Q: The target is an SCP2 domain-containing protein from Pseudomonadota, possibly just one domain of it: MTKQELVAKMQENQAWLPGKTVKLDFGGDEGAVLLDGKNNQVSESGDGAADTTIKVSWADWEAMANGQLDGMTAFMTGKLKVEGDMSNAMQLQGVLAKLR

The starting design is a minibinder of 91 residues: SNVSPAIVEAVMDLGIIYDRRHGSPTEANVRIYKDYLLREARKGNPEVYPILIDFLEKFIALIEKRLGDDPEDKEILARLKAYLAYLRANP

A model of the two together, with the target as the first chain:
Amino acid sequence: MTKQELVAKMQENQAWLPGKTVKLDFGGDEGAVLLDGKNNQVSESGDGAADTTIKVSWADWEAMANGQLDGMTAFMTGKLKVEGDMSNAMQLQGVLAKLR
Amino acid sequence: SNVSPAIVEAVMDLGIIYDRRHGSPTEANVRIYKDYLLREARKGNPEVYPILIDFLEKFIALIEKRLGDDPEDKEILARLKAYLAYLRANP
Repeated sequence: MTKQELVAKMQENQAWLPGKTVKLDFGGDEGAVLLDGKNNQVSESGDGAADTTIKVSWADWEAMANGQLDGMTAFMTGKLKVEGDMSNAMQLQGVLAKLR
Repeated sequence: SNVSPAIVEAVMDLGIIYDRRHGSPTEANVRIYKDYLLREARKGNPEVYPILIDFLEKFIALIEKRLGDDPEDKEILARLKAYLAYLRANP
């Protein structure tokens, strides 16, 4: 799955938290995705601060989406980092589960 | 049903101590998670129990995978296992 396909799928499934912003920062050339619950949109550009930023490589993100990598394990091993409000990251797990 | 903040603090501090002993970049992650779980425990949020169980199970597994002969790491592991056993006996 490409990042463009991910963005389209997230937009179609309303993959945001109402009133909150969450950035998925894949780093390097992969860039970021902004889950904008204030404007009800998903975008590929993630400039600026968000209420919560989740930093994870694209490869590790794909492994998590495929069920190959558990989210808590990724967090404990440093493959996934959370900045800002942790409660948004916890709530987002349920939202993202619906994409499967 | 409700996990006391004292148990949350004790469990999460063991995780922080382990990470610090090993120079792990994940110490900051565990500190953020500790702060979140303490806030929720103080509110009486029943979801703290299954979250702390999941944390213990996965952190114990990580330690066991890396475990050598260091007696301090063995003591941390034993204490984490004792907390897991206690929590399972008092859902």

Where do the two meet?

A: The target offers a largely hydrophobic surface built from the helical residues Met72, Phe75, Met76, Thr77, Met86, Ser87 and Met90. Alongside are Lys81 and Val82 on a strand, and Asp70, Gly78 and Leu80 in loops. The binder meets it with Thr26, Asn29, Ile32, Tyr33 and Tyr36 from its second helix, and Ile51, Phe55, Lys58, Phe59 and Leu62 from its third. Every structure and binding outcome here comes from computation rather than experiment.

Q: In which direction does changing the binder's isoleucine 32 to glutamine shift affinity?

A: Upward; affinity is predicted to rise. Ile32 rests against the target's Met86, whereas glutamine hydrogen-bonds to the backbone of the target's Val82. Its amide probably suits a spot where a strand leaves polar backbone within reach. The change is kept.

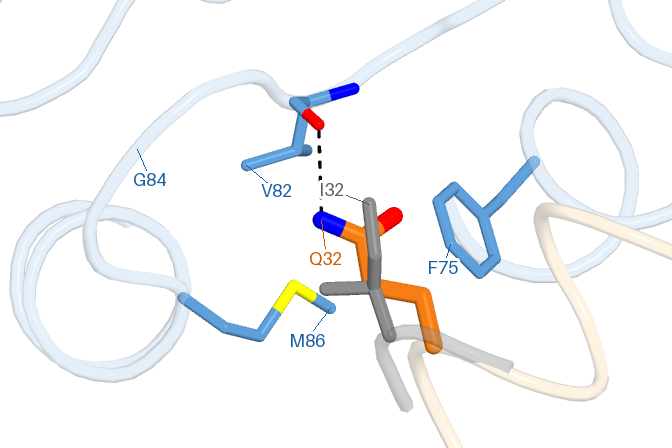
Isoleucine 32 to glutamine, with the old side chain in gray, the new one in orange, and target Phe75, Val82, Gly84 and Met86 in blue. The close-ups each come from a single predicted structure, whose polar contacts are dashed; the discussion ignores those that don't recur across predictions.

Q: Would lysine 58 to methionine help or hurt the interaction?

A: Hurt, by the prediction, so lysine stays. Lys58 forms a salt bridge with the target's Asp70 and lies against its Met72 and Met76; methionine keeps only Met76. The binder's Tyr33 gains contact with Met76, but its Phe59 and Leu62 lose their hold on the target. Both the missing charge and the looser third helix may contribute.

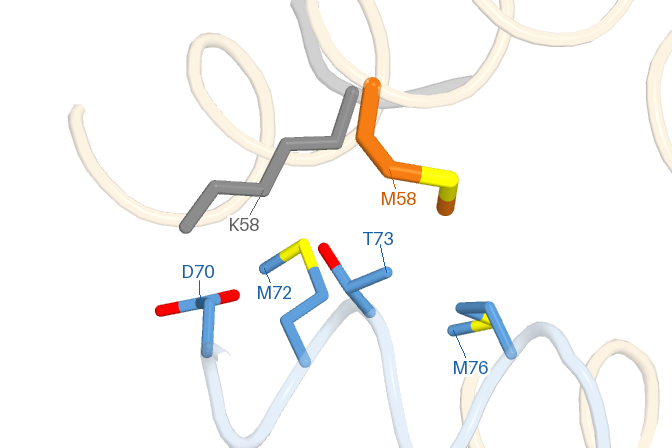
Lysine 58 to methionine, with target Asp70, Met72, Thr73 and Met76.

Q: How does the tyrosine 36 to arginine mutant fare against the best design so far?

A: It is predicted to fare far worse. Tyr36 covers the target's Met86, Ser87 and Met90, and with arginine the binder cannot be placed reliably. There are no new contacts to interpret, but a charged group plausibly makes a poor partner for methionines.

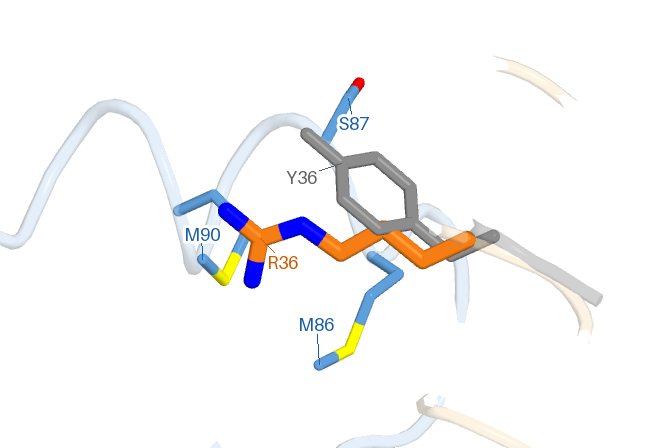
Tyrosine 36 to arginine, laid onto the earlier design's pose, with target Met86, Ser87 and Met90.

Q: Would you expect asparagine 29 to histidine to destabilise the complex?

A: Yes, the modelled complex is greatly destabilised. Asn29 hydrogen-bonds to the backbone of the target's Phe75 and Leu80 while leaning on Phe75. The mutant has no dependable binding arrangement. Histidine can form hydrogen bonds too, but its bulkier ring probably cannot reproduce the geometry of the small amide.

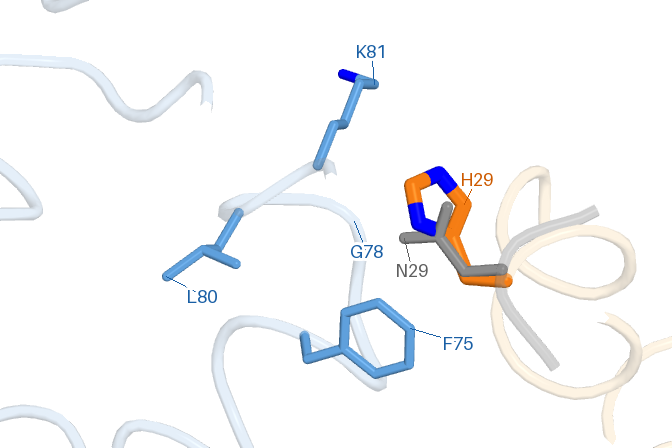
Asparagine 29 to histidine, with target Phe75, Gly78, Leu80 and Lys81.

Q: Is tyrosine 36 to leucine an upgrade?

A: No, a predicted downgrade. Like tyrosine, leucine reaches the target's Met86, Ser87 and Met90. Nearby, the binder's Gln32 gains contact with Met86, while its Tyr33 loses Met90. The contacts say little about the cause, though leucine may cover the patch less fully than a flat ring.

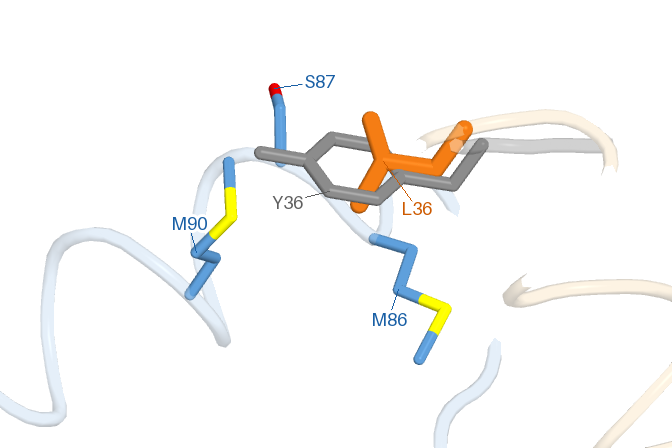
Tyrosine 36 to leucine, with target Met86, Ser87 and Met90.

Q: Would threonine 26 to glycine make a stronger or a weaker candidate?

A: Much stronger, as modelled, and this becomes the best design so far. At this stage Thr26 touches the target's Met76 and Thr77 and hydrogen-bonds to the Met76 backbone. Glycine only grazes the stretch from Phe75 to Gly78. Lost contacts do not explain a gain; one possibility is that removing the side chain relieves crowding and lets the helix settle better.

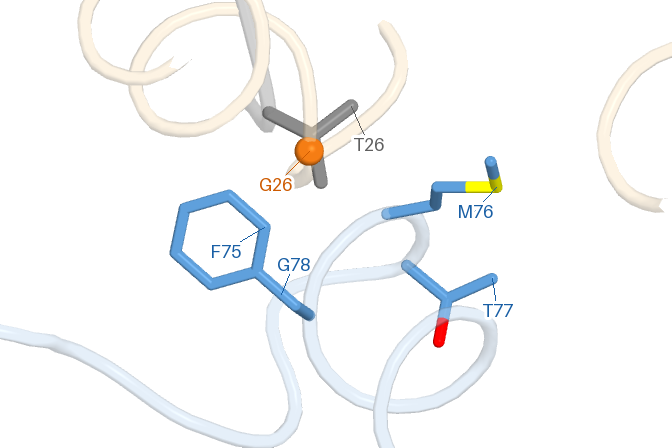
Threonine 26 to glycine, with target Phe75, Met76, Thr77 and Gly78.

Q: Which way does tyrosine 36 to isoleucine move affinity?

A: Downward, in the prediction. Isoleucine retains the target's Met86 but gives up Ser87 and Met90. The binder's Ile51 also loses Met90, although its Gln32 picks up Met86. A short, branched side chain seems unable to span this patch as tyrosine does.

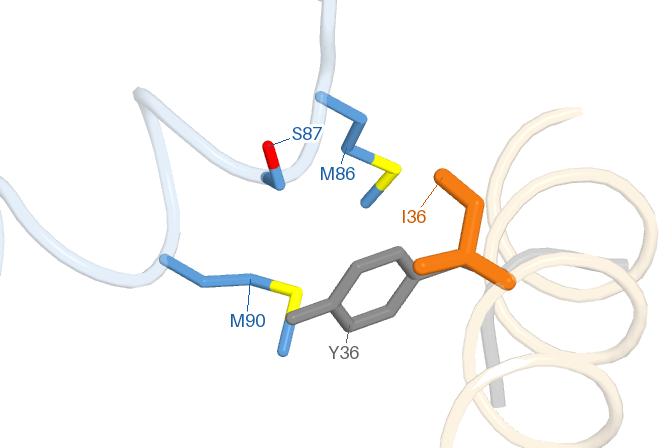
Tyrosine 36 to isoleucine, with target Met86, Ser87 and Met90.

Q: Does phenylalanine 55 to glutamate help or hurt?

A: It is expected to hurt badly. Phe55 sits against the target's Met76, and with glutamate no trustworthy model of the complex emerges. The likely difficulty is that a carboxylate would have to shed water beside a nonpolar side chain that offers little in return.

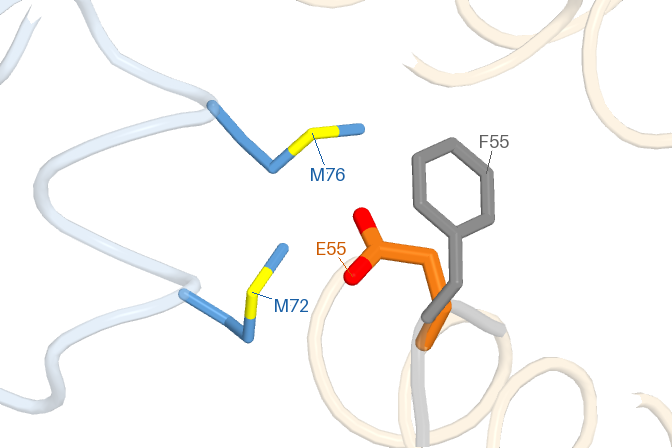
Phenylalanine 55 to glutamate, with target Met72 and Met76.

Q: How does tyrosine 36 to tryptophan compare with the best design so far?

A: It fares better in the prediction and is carried forward. Tryptophan preserves the contacts with the target's Met86, Ser87 and Met90 and adds a hydrogen bond to Ser87. The binder's Gln32 also comes against Met86. The indole appears well matched here, offering a broad face to the methionines and an NH group to the serine.

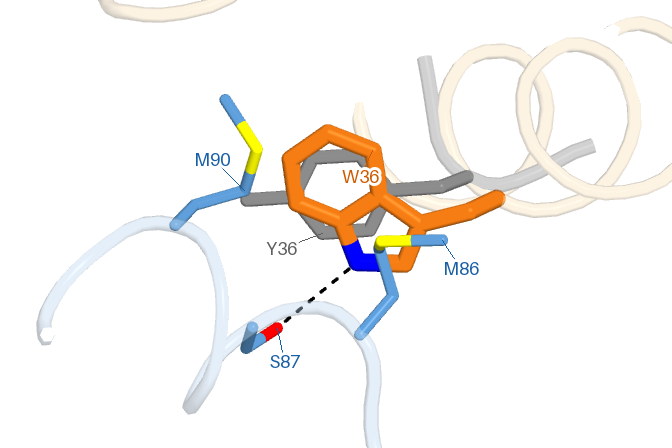
Tyrosine 36 to tryptophan, with target Met86, Ser87 and Met90.

Q: Would isoleucine 51 to valine destabilise the complex?

A: No, computed stability stays about the same, and isoleucine is retained. Ile51 contacts the target's Met90, which the shorter valine only brushes, and the binder's Tyr33 loses contact with the target's Met86. That this costs so little suggests position 51 is peripheral to the interface.

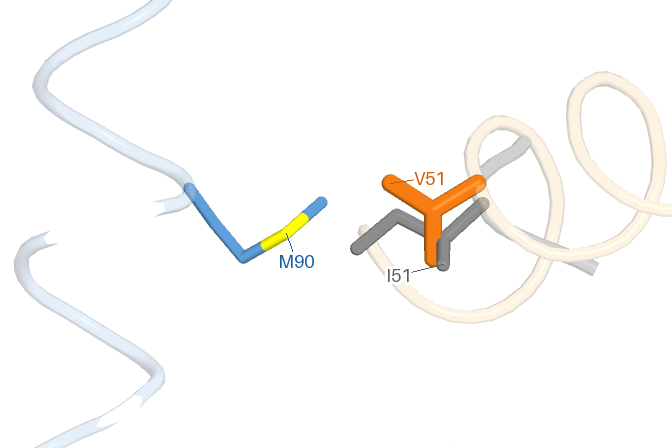
Isoleucine 51 to valine, with target Met90.

Q: Does glutamine 32 to tryptophan count as an upgrade?

A: No, it is modelled as a downgrade. Gln32 touches the target's Met86 and hydrogen-bonds to its Val82 backbone. Tryptophan spreads over Phe75, Val82 and Met86 but lacks that bond. Here a well-placed polar group seems worth more than extra hydrophobic surface.

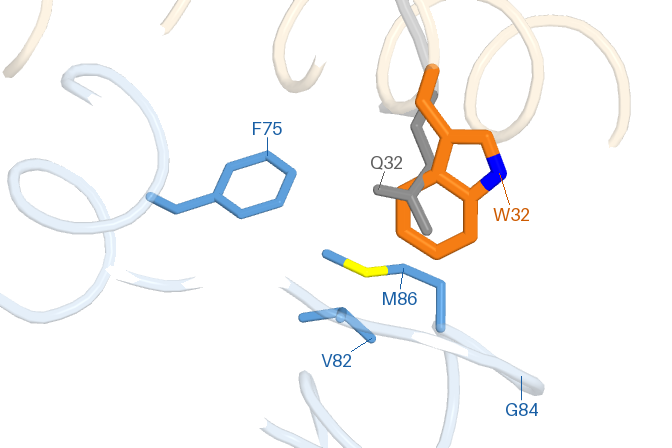
Glutamine 32 to tryptophan, with target Phe75, Val82, Gly84 and Met86.

Q: Is the phenylalanine 59 to valine mutant a stronger or a weaker candidate?

A: Weaker, the prediction suggests. Either side chain reaches the target's Met76, and the binder's Val30 now does too, while its Tyr33 loses the target's Met86. These shifts offer no clear explanation, though the smaller valine may enclose Met76 less snugly.

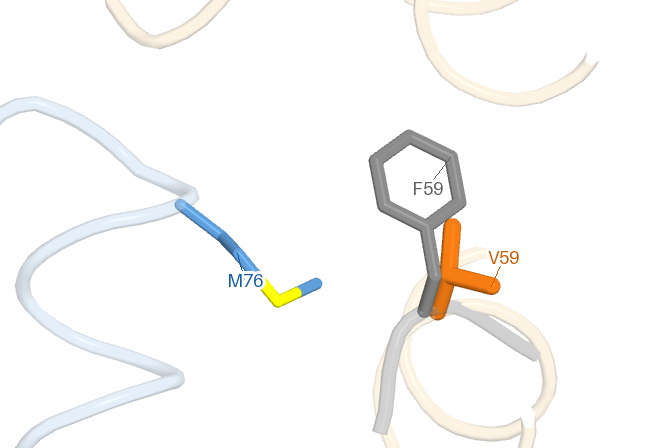
Phenylalanine 59 to valine, with target Met76.

Q: In which direction does lysine 58 to glutamate shift affinity?

A: Downward; computed affinity drops. Glutamate still lies against the target's Met72 and Met76, but it puts a negative charge near Asp70, where lysine forms a salt bridge. Together with the methionine mutant, this points to the positive charge as useful at position 58.

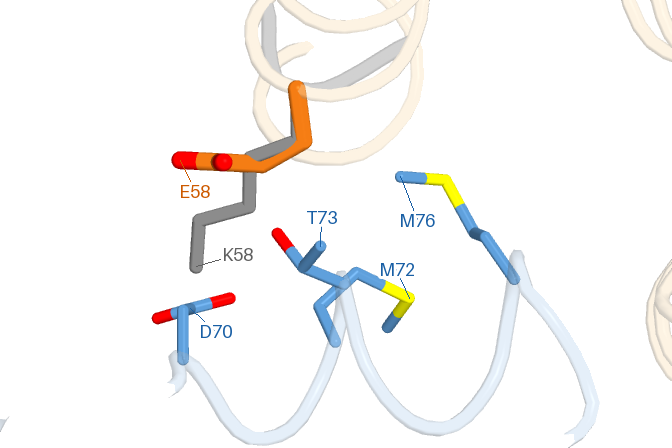
Lysine 58 to glutamate, with target Asp70, Met72, Thr73 and Met76.

Q: Would glycine 26 to valine help or hurt?

A: Hurt, and by a large predicted margin. Valine presses against the target's Met76, Thr77 and Gly78, which glycine hardly meets. Valine is branched much like threonine, so the added contact may really be an obstruction to close approach.

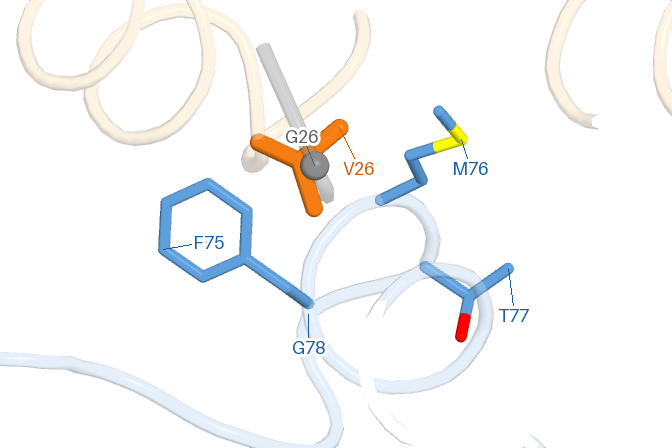
Glycine 26 to valine, with target Phe75, Met76, Thr77 and Gly78.

Q: And how does glycine 26 to methionine fare?

A: Far worse than the best design so far, as computed. Methionine likewise turns glycine's faint touch into direct contact with the target's Met76, Thr77 and Gly78. Since a flexible, unbranched side chain also does poorly, bulk itself is the likelier problem.

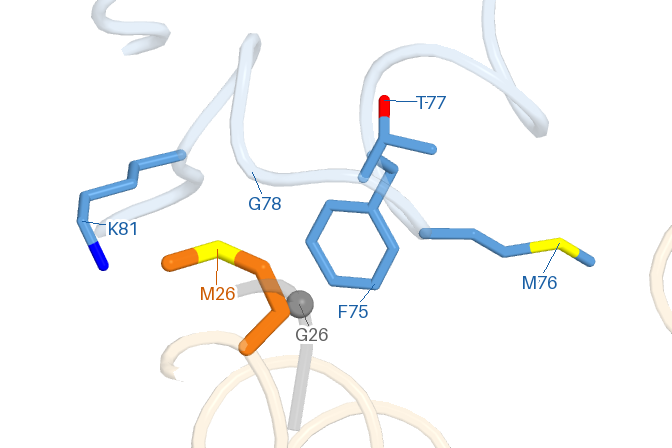
Glycine 26 to methionine, with target Phe75, Met76, Thr77, Gly78 and Lys81.

Q: Would you expect glutamine 32 to serine to destabilise the complex?

A: Yes, the complex is predicted to be less stable. Serine loses the hydrogen bond to the target's Val82 backbone and scarcely reaches its Met86. Polarity alone is apparently insufficient without glutamine's length to deliver it.

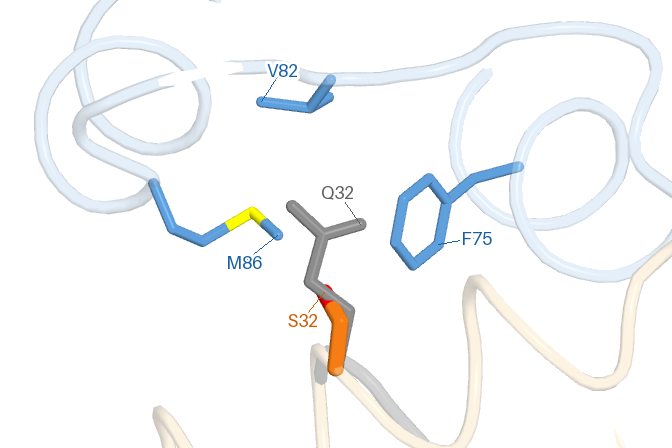
Glutamine 32 to serine, with target Phe75, Val82 and Met86.

Q: Is tryptophan 36 to valine an upgrade?

A: No, a steep downgrade in the prediction. Valine holds only the target's Met86, giving up Met90 and Ser87 along with the hydrogen bond. The binder's Phe55 gains contact with the target's Met72, but that apparently cannot make up for leaving so much of the patch uncovered.

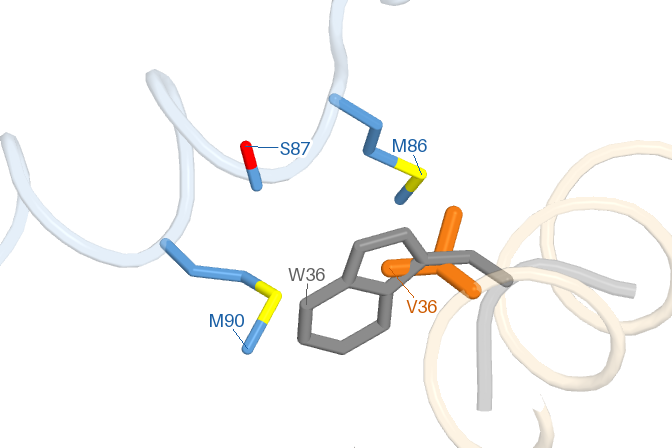
Tryptophan 36 to valine, with target Met86, Ser87 and Met90.

Q: Would tryptophan 36 to histidine give a stronger or a weaker candidate?

A: A weaker one, as modelled. Histidine still meets the target's Met86, Ser87 and Met90, but the hydrogen bond to Ser87 is gone. Its smaller, more polar ring probably also gives the methionines less to lie against.

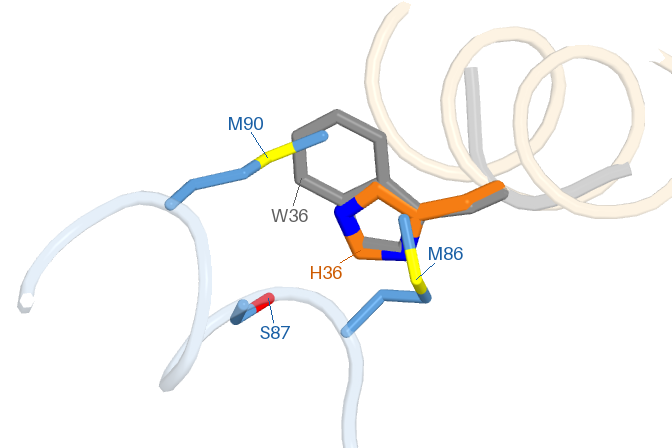
Tryptophan 36 to histidine, with target Met86, Ser87 and Met90.

Q: Which way does affinity go with tyrosine 33 to aspartate?

A: Sharply downward, according to the prediction. Tyr33 sits among the target's Met72, Phe75, Met86 and Met90, and with aspartate the binder's placement becomes uncertain. A short, charged side chain would presumably leave a gap and be poorly solvated in this hydrophobic centre.

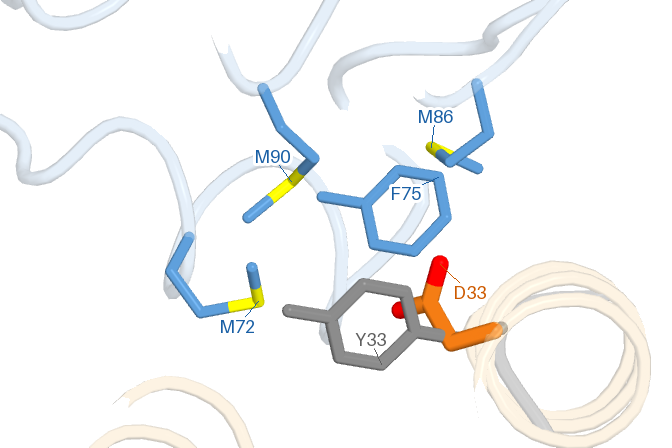
Tyrosine 33 to aspartate, laid onto the earlier design's pose, with target Met72, Phe75, Met86 and Met90.

Q: Which design comes out best overall?

A: The one combining isoleucine 32 to glutamine, threonine 26 to glycine and tyrosine 36 to tryptophan. It is predicted to bind far better than the starting design, and its interface is modelled with confidence. Its sequence is: SNVSPAIVEAVMDLGIIYDRRHGSPGEANVRQYKDWLLREARKGNPEVYPILIDFLEKFIALIEKRLGDDPEDKEILARLKAYLAYLRANP

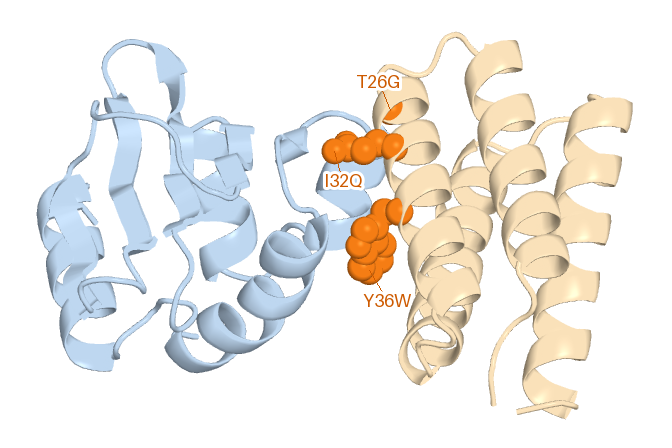
The whole final complex, with the target in pale blue, the binder in pale orange, and side chains that differ from the start as orange spheres.

Q: What does this target want from a binder?

A: The predictions favor aromatic rings over its methionine-rich surface. On the binder's second helix, Tyr33 occupies the centre, and position 36 does best with tryptophan, which spans the target's Met86 and Met90 and bonds to Ser87. On the third helix, Phe55 and Phe59 gather around the target's Met76. The binder's Leu62 joins them, though no mutant tests it, and its Ile51 can shorten to valine with little effect.

They also favor polar groups with the proper reach: the binder's Asn29 for the target backbone at Phe75 and Leu80, its Gln32 for the backbone at Val82, and its Lys58 for the charge on Asp70. At binder position 26, glycine comes out well ahead of every side chain tried.

The things to avoid in the binder, by these predictions, are charge at 33, 36 or 55, smaller side chains at 36 or 59, bulk at 26, histidine at 29, and loss of the positive charge at 58. At 32, neither a larger hydrophobic surface nor a shorter polar group matches an amide that reaches the target's backbone.